# Fitting a minibinder to an AcrR family regulator

This site posed a problem of mixed chemistry. The target, an AcrR family transcriptional regulator from Eubacteriales, presented aromatic and aliphatic side chains interspersed with acids, bases and amides. A binder had to cover the greasy parts without stranding polar groups away from water or a partner.

Target sequence: MRQTDKTVSAMSNEGRNLYVVRHITDALLKLMQTNRLSDISISQICDEAGVGRASFYRNFQSKEDVITKHLKALLDDWWINAIQKPDFNLVEAIFEHYWDNGELCIMLYEQNLSNLTLESIRSACGPKPEQSNIVAYTTAYFSYGLYGWIDEWFKRGMQETPKEMYELWRTHNRA

The starting design, a 72-residue helical minibinder: MSMIELIDEMDDADEDEAEELFEEAFELAREAARRAKHGHGHGHGYDDSSPSFSLYVAAYFMFEEYKRRRKQ

The predicted pose of the binder on its target:
Amino acid sequence: MRQTDKTVSAMSNEGRNLYVVRHITDALLKLMQTNRLSDISISQICDEAGVGRASFYRNFQSKEDVITKHLKALLDDWWINAIQKPDFNLVEAIFEHYWDNGELCIMLYEQNLSNLTLESIRSACGPKPEQSNIVAYTTAYFSYGLYGWIDEWFKRGMQETPKEMYELWRTHNRA
Amino acid sequence: MSMIELIDEMDDADEDEAEELFEEAFELAREAARRAKHGHGHGHGYDDSSPSFSLYVAAYFMFEEYKRRRKQ
């Protein structure tokens, strides 16, 4: 039975959408532990999540969109807390983020869904329209480089720790 | 000074000025992250943190490029 109680029906539309997003996301990730994404129907996701199909399409454009939004939310939540650390370094911290989420990322790579992980990096670290041209080109150069390093690290089985990856990055990008 | 303005000024700064500009960009990003934490759930929570993170990423890479050019 879908979650329906008196307090839920009194919640804002934003609160109900957050509940639906969480349940759909958890349902899909659970189903993917034993099924390929291509074999999971939206009806199965909705049944597992206890929500209606209309609620799915109100929040998501596709099954892939569920994963992409989840990856973005993980990075956004991580960044908010990570930058508070006194020794924060952006590149090392990004390697740490993907290390900490390695199980999810490996599952995506095994299903030929690495493009979703790469899109989340591009969305988070790539250039934005409000930047000047030189800032945008510089940001694109480094962010696509970082993307290539993370992608190859996953393909090779993440043999280096995040600290080791950062030391390699730092020494290789020096002039 | 806005993050965008800080990033644009790094290109012409001397070494001490560029480091100070990057440190200011870092503190602006930390403040934006604190705001996103407290403003989360008011309809725009995730969008507030994403633009600030993207701008800090740009500041970080501009400073790295600045250091690379000045050491050659």

All structures and binding effects here were computed, and however reasonable they look, none was measured. Each mutant was compared with its parent, the best design up to that point. Swaps always refer to the binder.

## A29V/A36I/F61L

In helix 2, A29 grazed target W79 and I83, and A36 rested on target I80. F61, in helix 3, lay against target F142 and S143. The mutant was predicted to bind worse.

V29 and I36 both gained contact with target W79, and L61 met target T138, T139 and F142. However, binder S52 left W79, and binder Y60 lost its hydrogen bond to target N89. The extra bulk in helix 2 may have disturbed neighboring contacts.

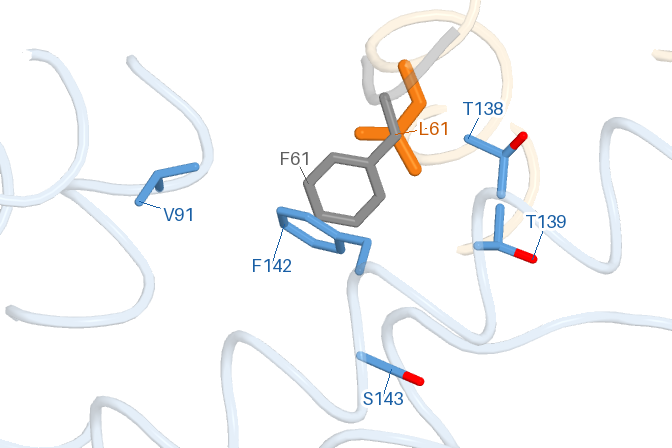
F61L near target T138, T139 and F142, with the old side chain gray, the new one orange and target residues blue. The close-ups each come from a single predicted structure, whose polar contacts are dashed; only those that persist from model to model count as bonds in the text.

## D8E/A33L/R68K

D8, in helix 1, brushed target S132 and V135, A33 in helix 2 sat against target W79 and I80, and R68 in helix 3 had no regular partner. Together these swaps were predicted to weaken binding.

E8 hydrogen-bonded to target S132 and K68 skimmed target N173, but L33 kept only I80. The binder shifted, taking its F26 off target I83 and F88. Leucine was possibly too large for this close approach between helices.

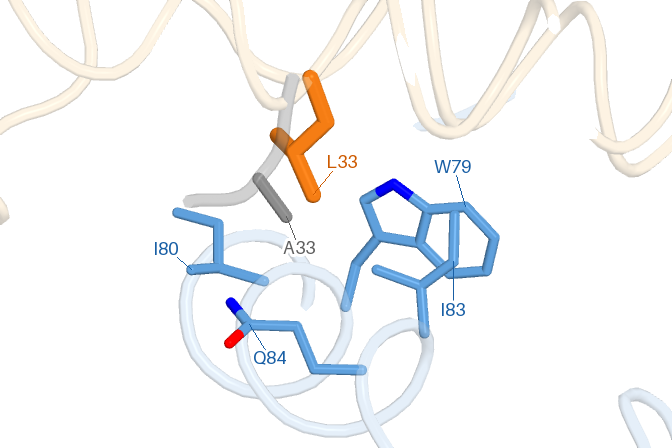
A33L beside target W79, I80, I83 and Q84.

## S50D/F53R

Early in helix 3, S50 hydrogen-bonded to target D76, while F53 contacted target L75, W79, L90 and A124. This mutant came out ahead in the prediction and became the parent.

R53 stayed against target W79 and formed a salt bridge with D76, despite the nearby positive charge of K72. D50 had no lasting contact, while binder Y46 gained target I80 and binder Y56 gained W79. Arginine probably suited this boundary because its stem can cover a ring while its tip reaches polar groups, though neither swap was tested alone.

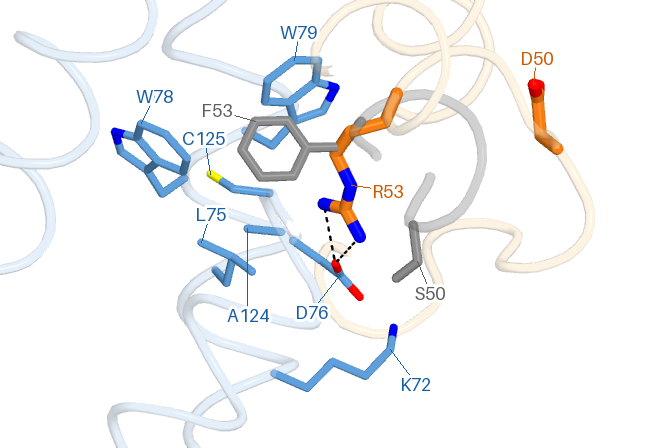
F53R and S50D among target K72, L75, D76 and W79.

## D11F/E64R

Neither D11 in helix 1 nor E64 in helix 3 touched the target consistently. Swapping both was predicted to impair binding.

F11 only grazed target I134, whereas R64 lay against target W169 and hydrogen-bonded to the N173 backbone. The contacts did not explain the result, although a largely exposed phenylalanine could have been a cost.

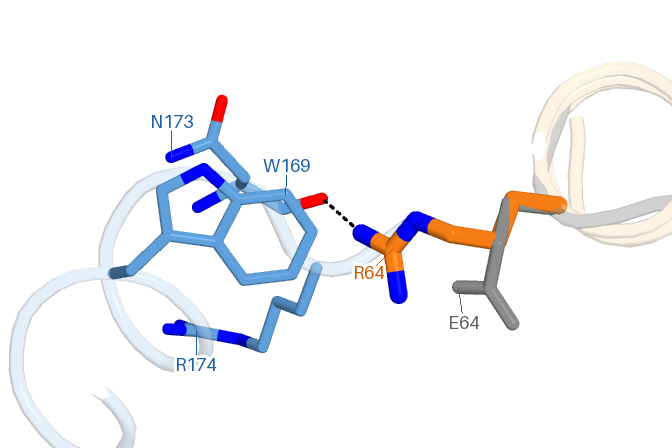
E64R near target W169, N173 and R174.

## R30E/R53Q/Y60E

R30, in helix 2, lay along target I83 and Q84 and hydrogen-bonded to that stretch of backbone. R53 engaged target D76 and W79, and Y60 in helix 3 covered target L90 and V91 while hydrogen-bonding to N89. The mutant was predicted to destabilize the complex severely.

No reliable binding arrangement emerged. Glutamate cannot replace arginine as a donor to backbone carbonyls, glutamine cannot form a salt bridge, and an acid suits leucine and valine poorly. Any of these could have contributed.

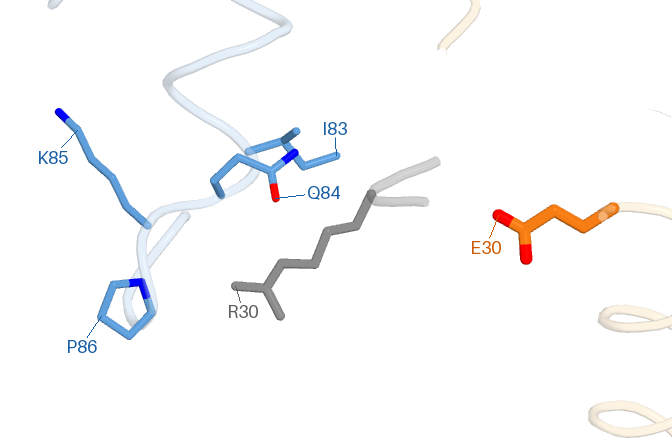
R30E near target I83, Q84 and K85, with the mutant overlaid on the parent's pose.

## G43N/H44L/Y46L

Loop residues G43 and H44 had no stable partners, while Y46, near the start of helix 3, spanned target D76, W79 and I80. The prediction put this mutant behind its parent.

N43 and L44 only brushed target D77 and L18, respectively, and L46 retained just I80. Leucine likely covered less of this partly polar surface than tyrosine had.

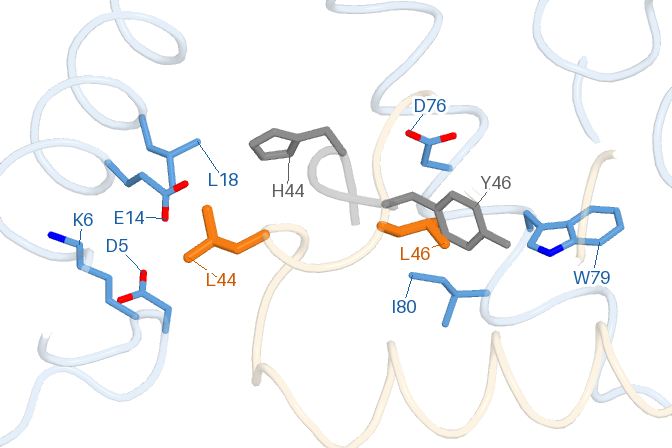
Y46L and H44L with target L18, D76, W79 and I80.

## F26W/A29L/G43S

F26, in helix 2, rested against target I83 and F88. A29 lightly touched target W79 and I83, and G43 made no lasting contact. Binding was predicted to be far weaker with these swaps.

The mutant could not be placed on the target with confidence. Enlarging two side chains a turn apart may have overfilled the space around target I83.

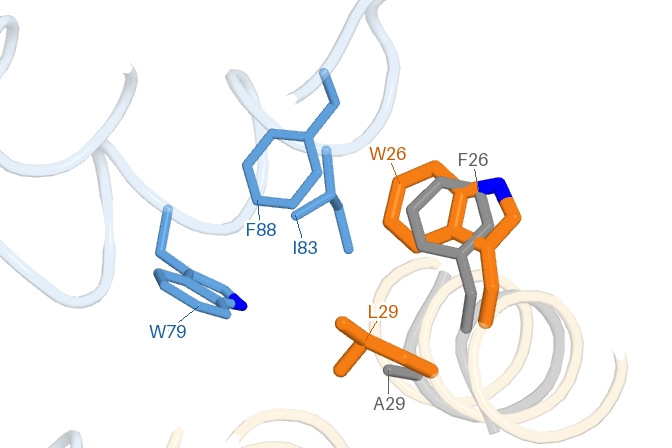
F26W and A29L beside target W79, I83 and F88.

## L55S/F61P

In helix 3, L55 did not engage the target, while F61 contacted target L90 and F142. The pair was predicted to destabilize the complex.

S55 also stayed clear, and P61 met target T138 and F142. Proline removes a backbone hydrogen bond and may have distorted the helix, while serine may have weakened the binder's own packing.

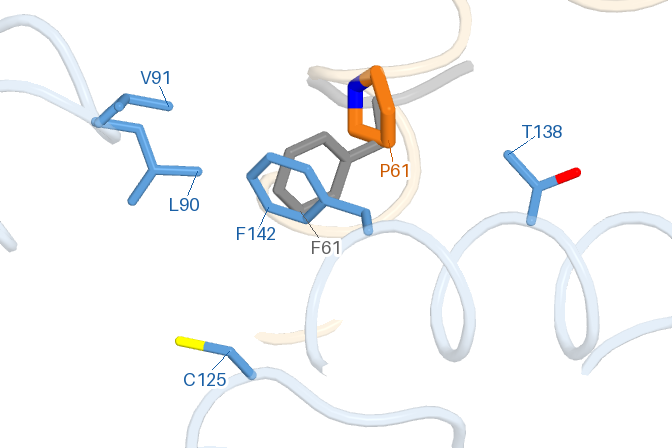
F61P among target L90, V91, T138 and F142.

## G43P/G45A

Neither glycine, one in the loop and one opening helix 3, had a persistent target contact. Predicted binding was essentially unchanged, and the parent was kept.

P43 and binder H42 reached target L18, while A45 found no partner. This peripheral contact apparently added little.

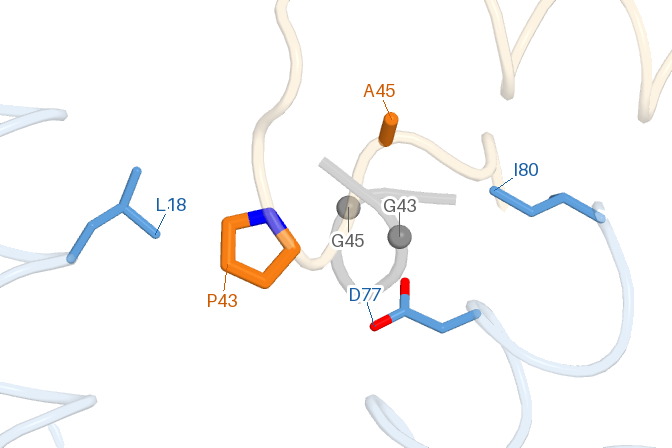
G43P and G45A with target L18, D77 and I80.

## I7L/R30H

I7, in helix 1, touched target V135, and R30 held the backbone of target I83, Q84 and K85 through hydrogen bonds. The mutant came out far behind in the prediction.

L7 only skimmed V135. H30 kept contact with I83 but none of the hydrogen bonds, and binder F26 lost target I83 and F88. Histidine was probably too short to replace arginine, and its neighbors' new contacts evidently did not compensate.

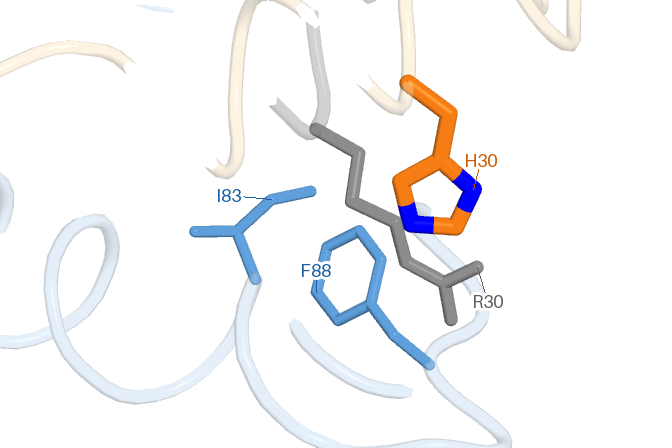
R30H near target I83 and F88, with the parent overlaid on the mutant's pose.

## P51H/Y60F/E64R

In helix 3, P51 and E64 lacked regular partners, while Y60 contacted target N89, L90 and V91, with a hydrogen bond to N89. These swaps were predicted to improve binding, and all were carried into the new parent.

F60 gave up N89 but kept L90 and V91, and H51 grazed target E130. R64 lay against target F142, W169 and A175 and hydrogen-bonded to the N173 backbone. Binder D50 gained a salt bridge to target K72, and binder S49 a hydrogen bond to target W79.

Arginine's reach and affinity for aromatic faces plausibly helped in the model. Yet E64R had lost alongside D11F, so either that partner masked a benefit or the other swaps here mattered.

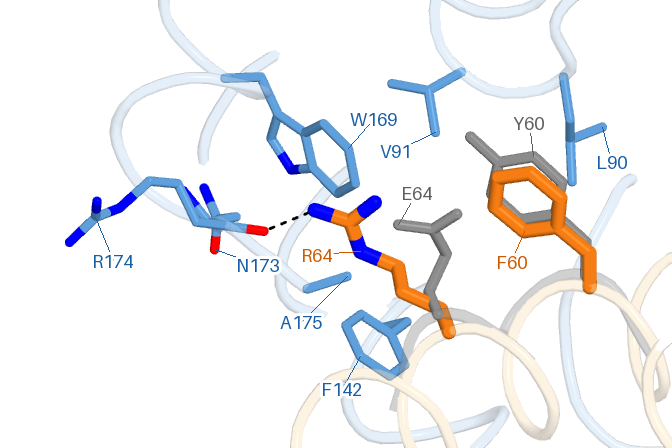
Y60F and E64R with target L90, V91, F142, W169 and N173.

## D8E/V57I/F61P

In this parent, D8 hydrogen-bonded to target S132. Along helix 3, V57 touched target L90 and C125, and F61 touched target T139 and F142. The mutant was predicted to bind much worse.

E8 lost the hydrogen bond, I57 added F142, and P61 traded T139 for T138. Binder S49 and R64 also lost target W79 and A175, respectively. A helix distorted by proline was again a reasonable suspect.

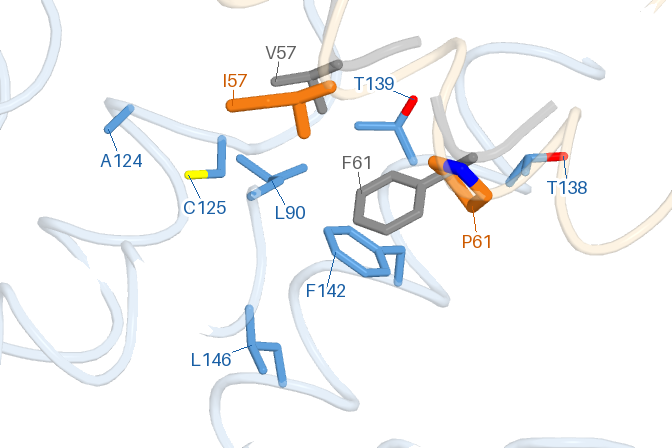
V57I and F61P near target L90, C125, T138 and F142.

## D8E/D11F/Y46E

D8 bonded to target S132, D11 had no fixed partner, and Y46 lay across target D76 and I80. The combination was predicted to impair binding greatly.

F11 settled against target I134, but E8 only brushed S132 and E46 lost touch with the target. Replacing a ring with an acid beside target D76 probably sacrificed packing and introduced repulsion.

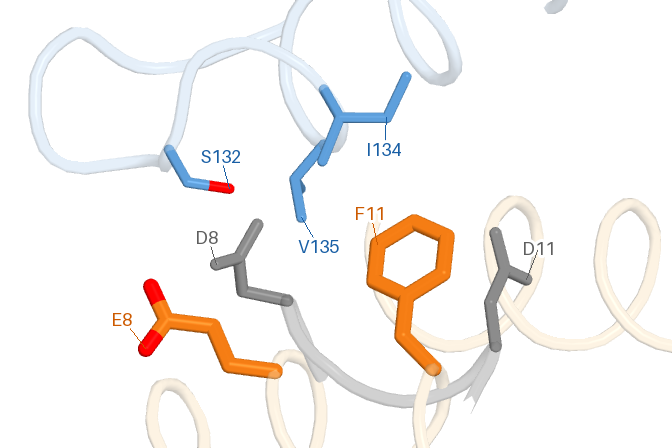
D8E and D11F beside target S132, I134 and V135.

## R53L/E65H

R53 now lay on target W79 and hydrogen-bonded to the backbone of S123 and A124. E65, late in helix 3, grazed target F142. A large weakening of binding was predicted for this mutant.

L53 contacted target W78, W79 and A124, and H65 met target T138 and F142. Leucine cannot donate side-chain hydrogen bonds, so the added packing may not have paid for leaving those carbonyls without their partner.

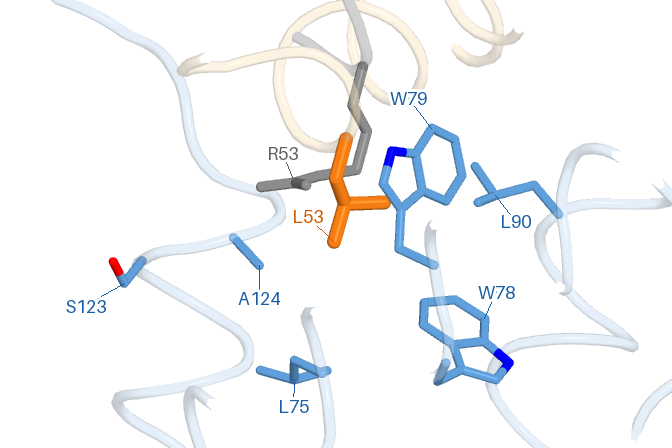
R53L among target W78, W79, S123 and A124.

## E19D/A29S/Y46R

E19, in helix 2, did not engage the target. A29 brushed target W79 and I83, and Y46 covered target D76 and I80. This mutant was predicted to bind worse.

D19 and S29 behaved much like their predecessors, but R46 left I80 and only skimmed D76. Binder F26 also lost target I83 and F88. An opposite charge was apparently no substitute for the ring, although the other swaps could have contributed.

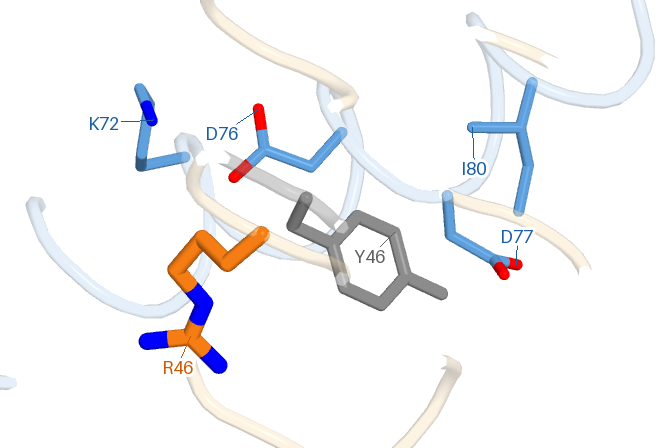
Y46R near target K72, D76, D77 and I80.

## A33R/R64Q/E65D

A33 sat against target I80, R64 engaged target F142, W169, N173 and A175, and E65 lightly touched F142. The swaps were predicted to destabilize the complex markedly.

R33 made only glancing contacts around target I80. Q64 kept F142 and W169 but lost A175 and the N173 hydrogen bond, while D65 met target T138 and F142. Crowding at 33 and shorter reach at 64 were both plausible causes.

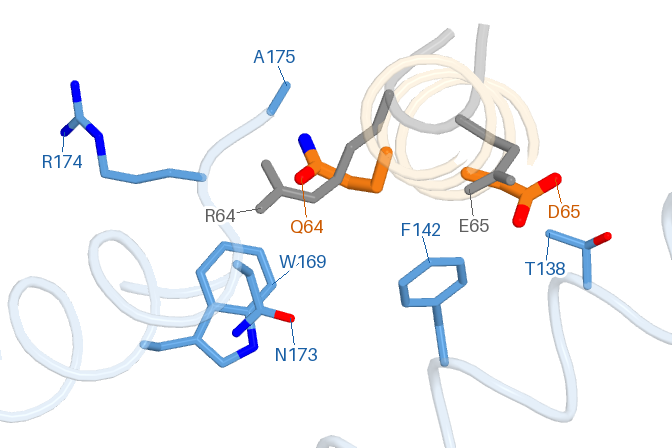
R64Q and E65D with target T138, F142, W169 and N173.

## The resulting design

The best design carried S50D/P51H/F53R/Y60F/E64R. It was predicted to bind far better than the start, with a confidently modelled interface.

Final sequence: MSMIELIDEMDDADEDEAEELFEEAFELAREAARRAKHGHGHGHGYDDSDHSRSLYVAAFFMFREYKRRRKQ

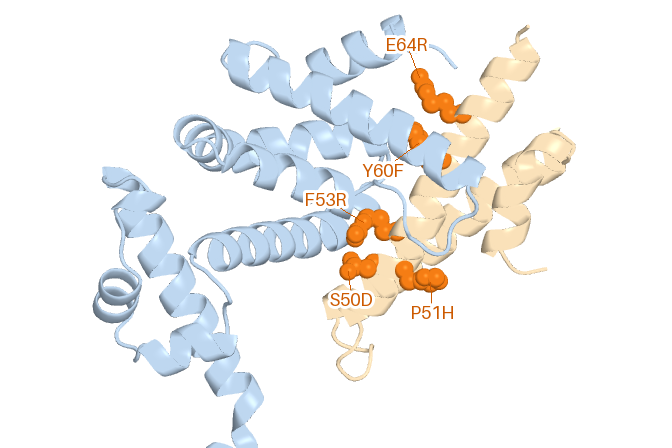
The final complex, with the target pale blue, the binder pale orange and side chains that differ from the start as orange spheres.

## What the target wants

Because swaps came in groups, preferences at single positions remained inferences. The predictions favored a hydrophobic center on helix 3, with binder Y56, V57, F60, F61 and M62 covering the target from W79, F88, L90 and V91 across to V135, T138 and F142. On helix 2, they favored F26 against target I83 and F88, with small alanines at 29 and 33.

Around that center, they favored arginines at 30, 53 and 64, each combining packing with hydrogen bonds to target backbone, near Q84, S123 and A124, and N173, respectively. Binder Y46 supplied a ring over target D76 and I80. Binder D8 and D50 offered short acids to target S132 and K72.

The predictions argued against shortening those arginines, enlarging 26, 29 or 33, replacing the ring at 46, and putting proline at 61. Extra hydrophobic contact repeatedly failed to pay when existing hydrogen bonds were lost with it.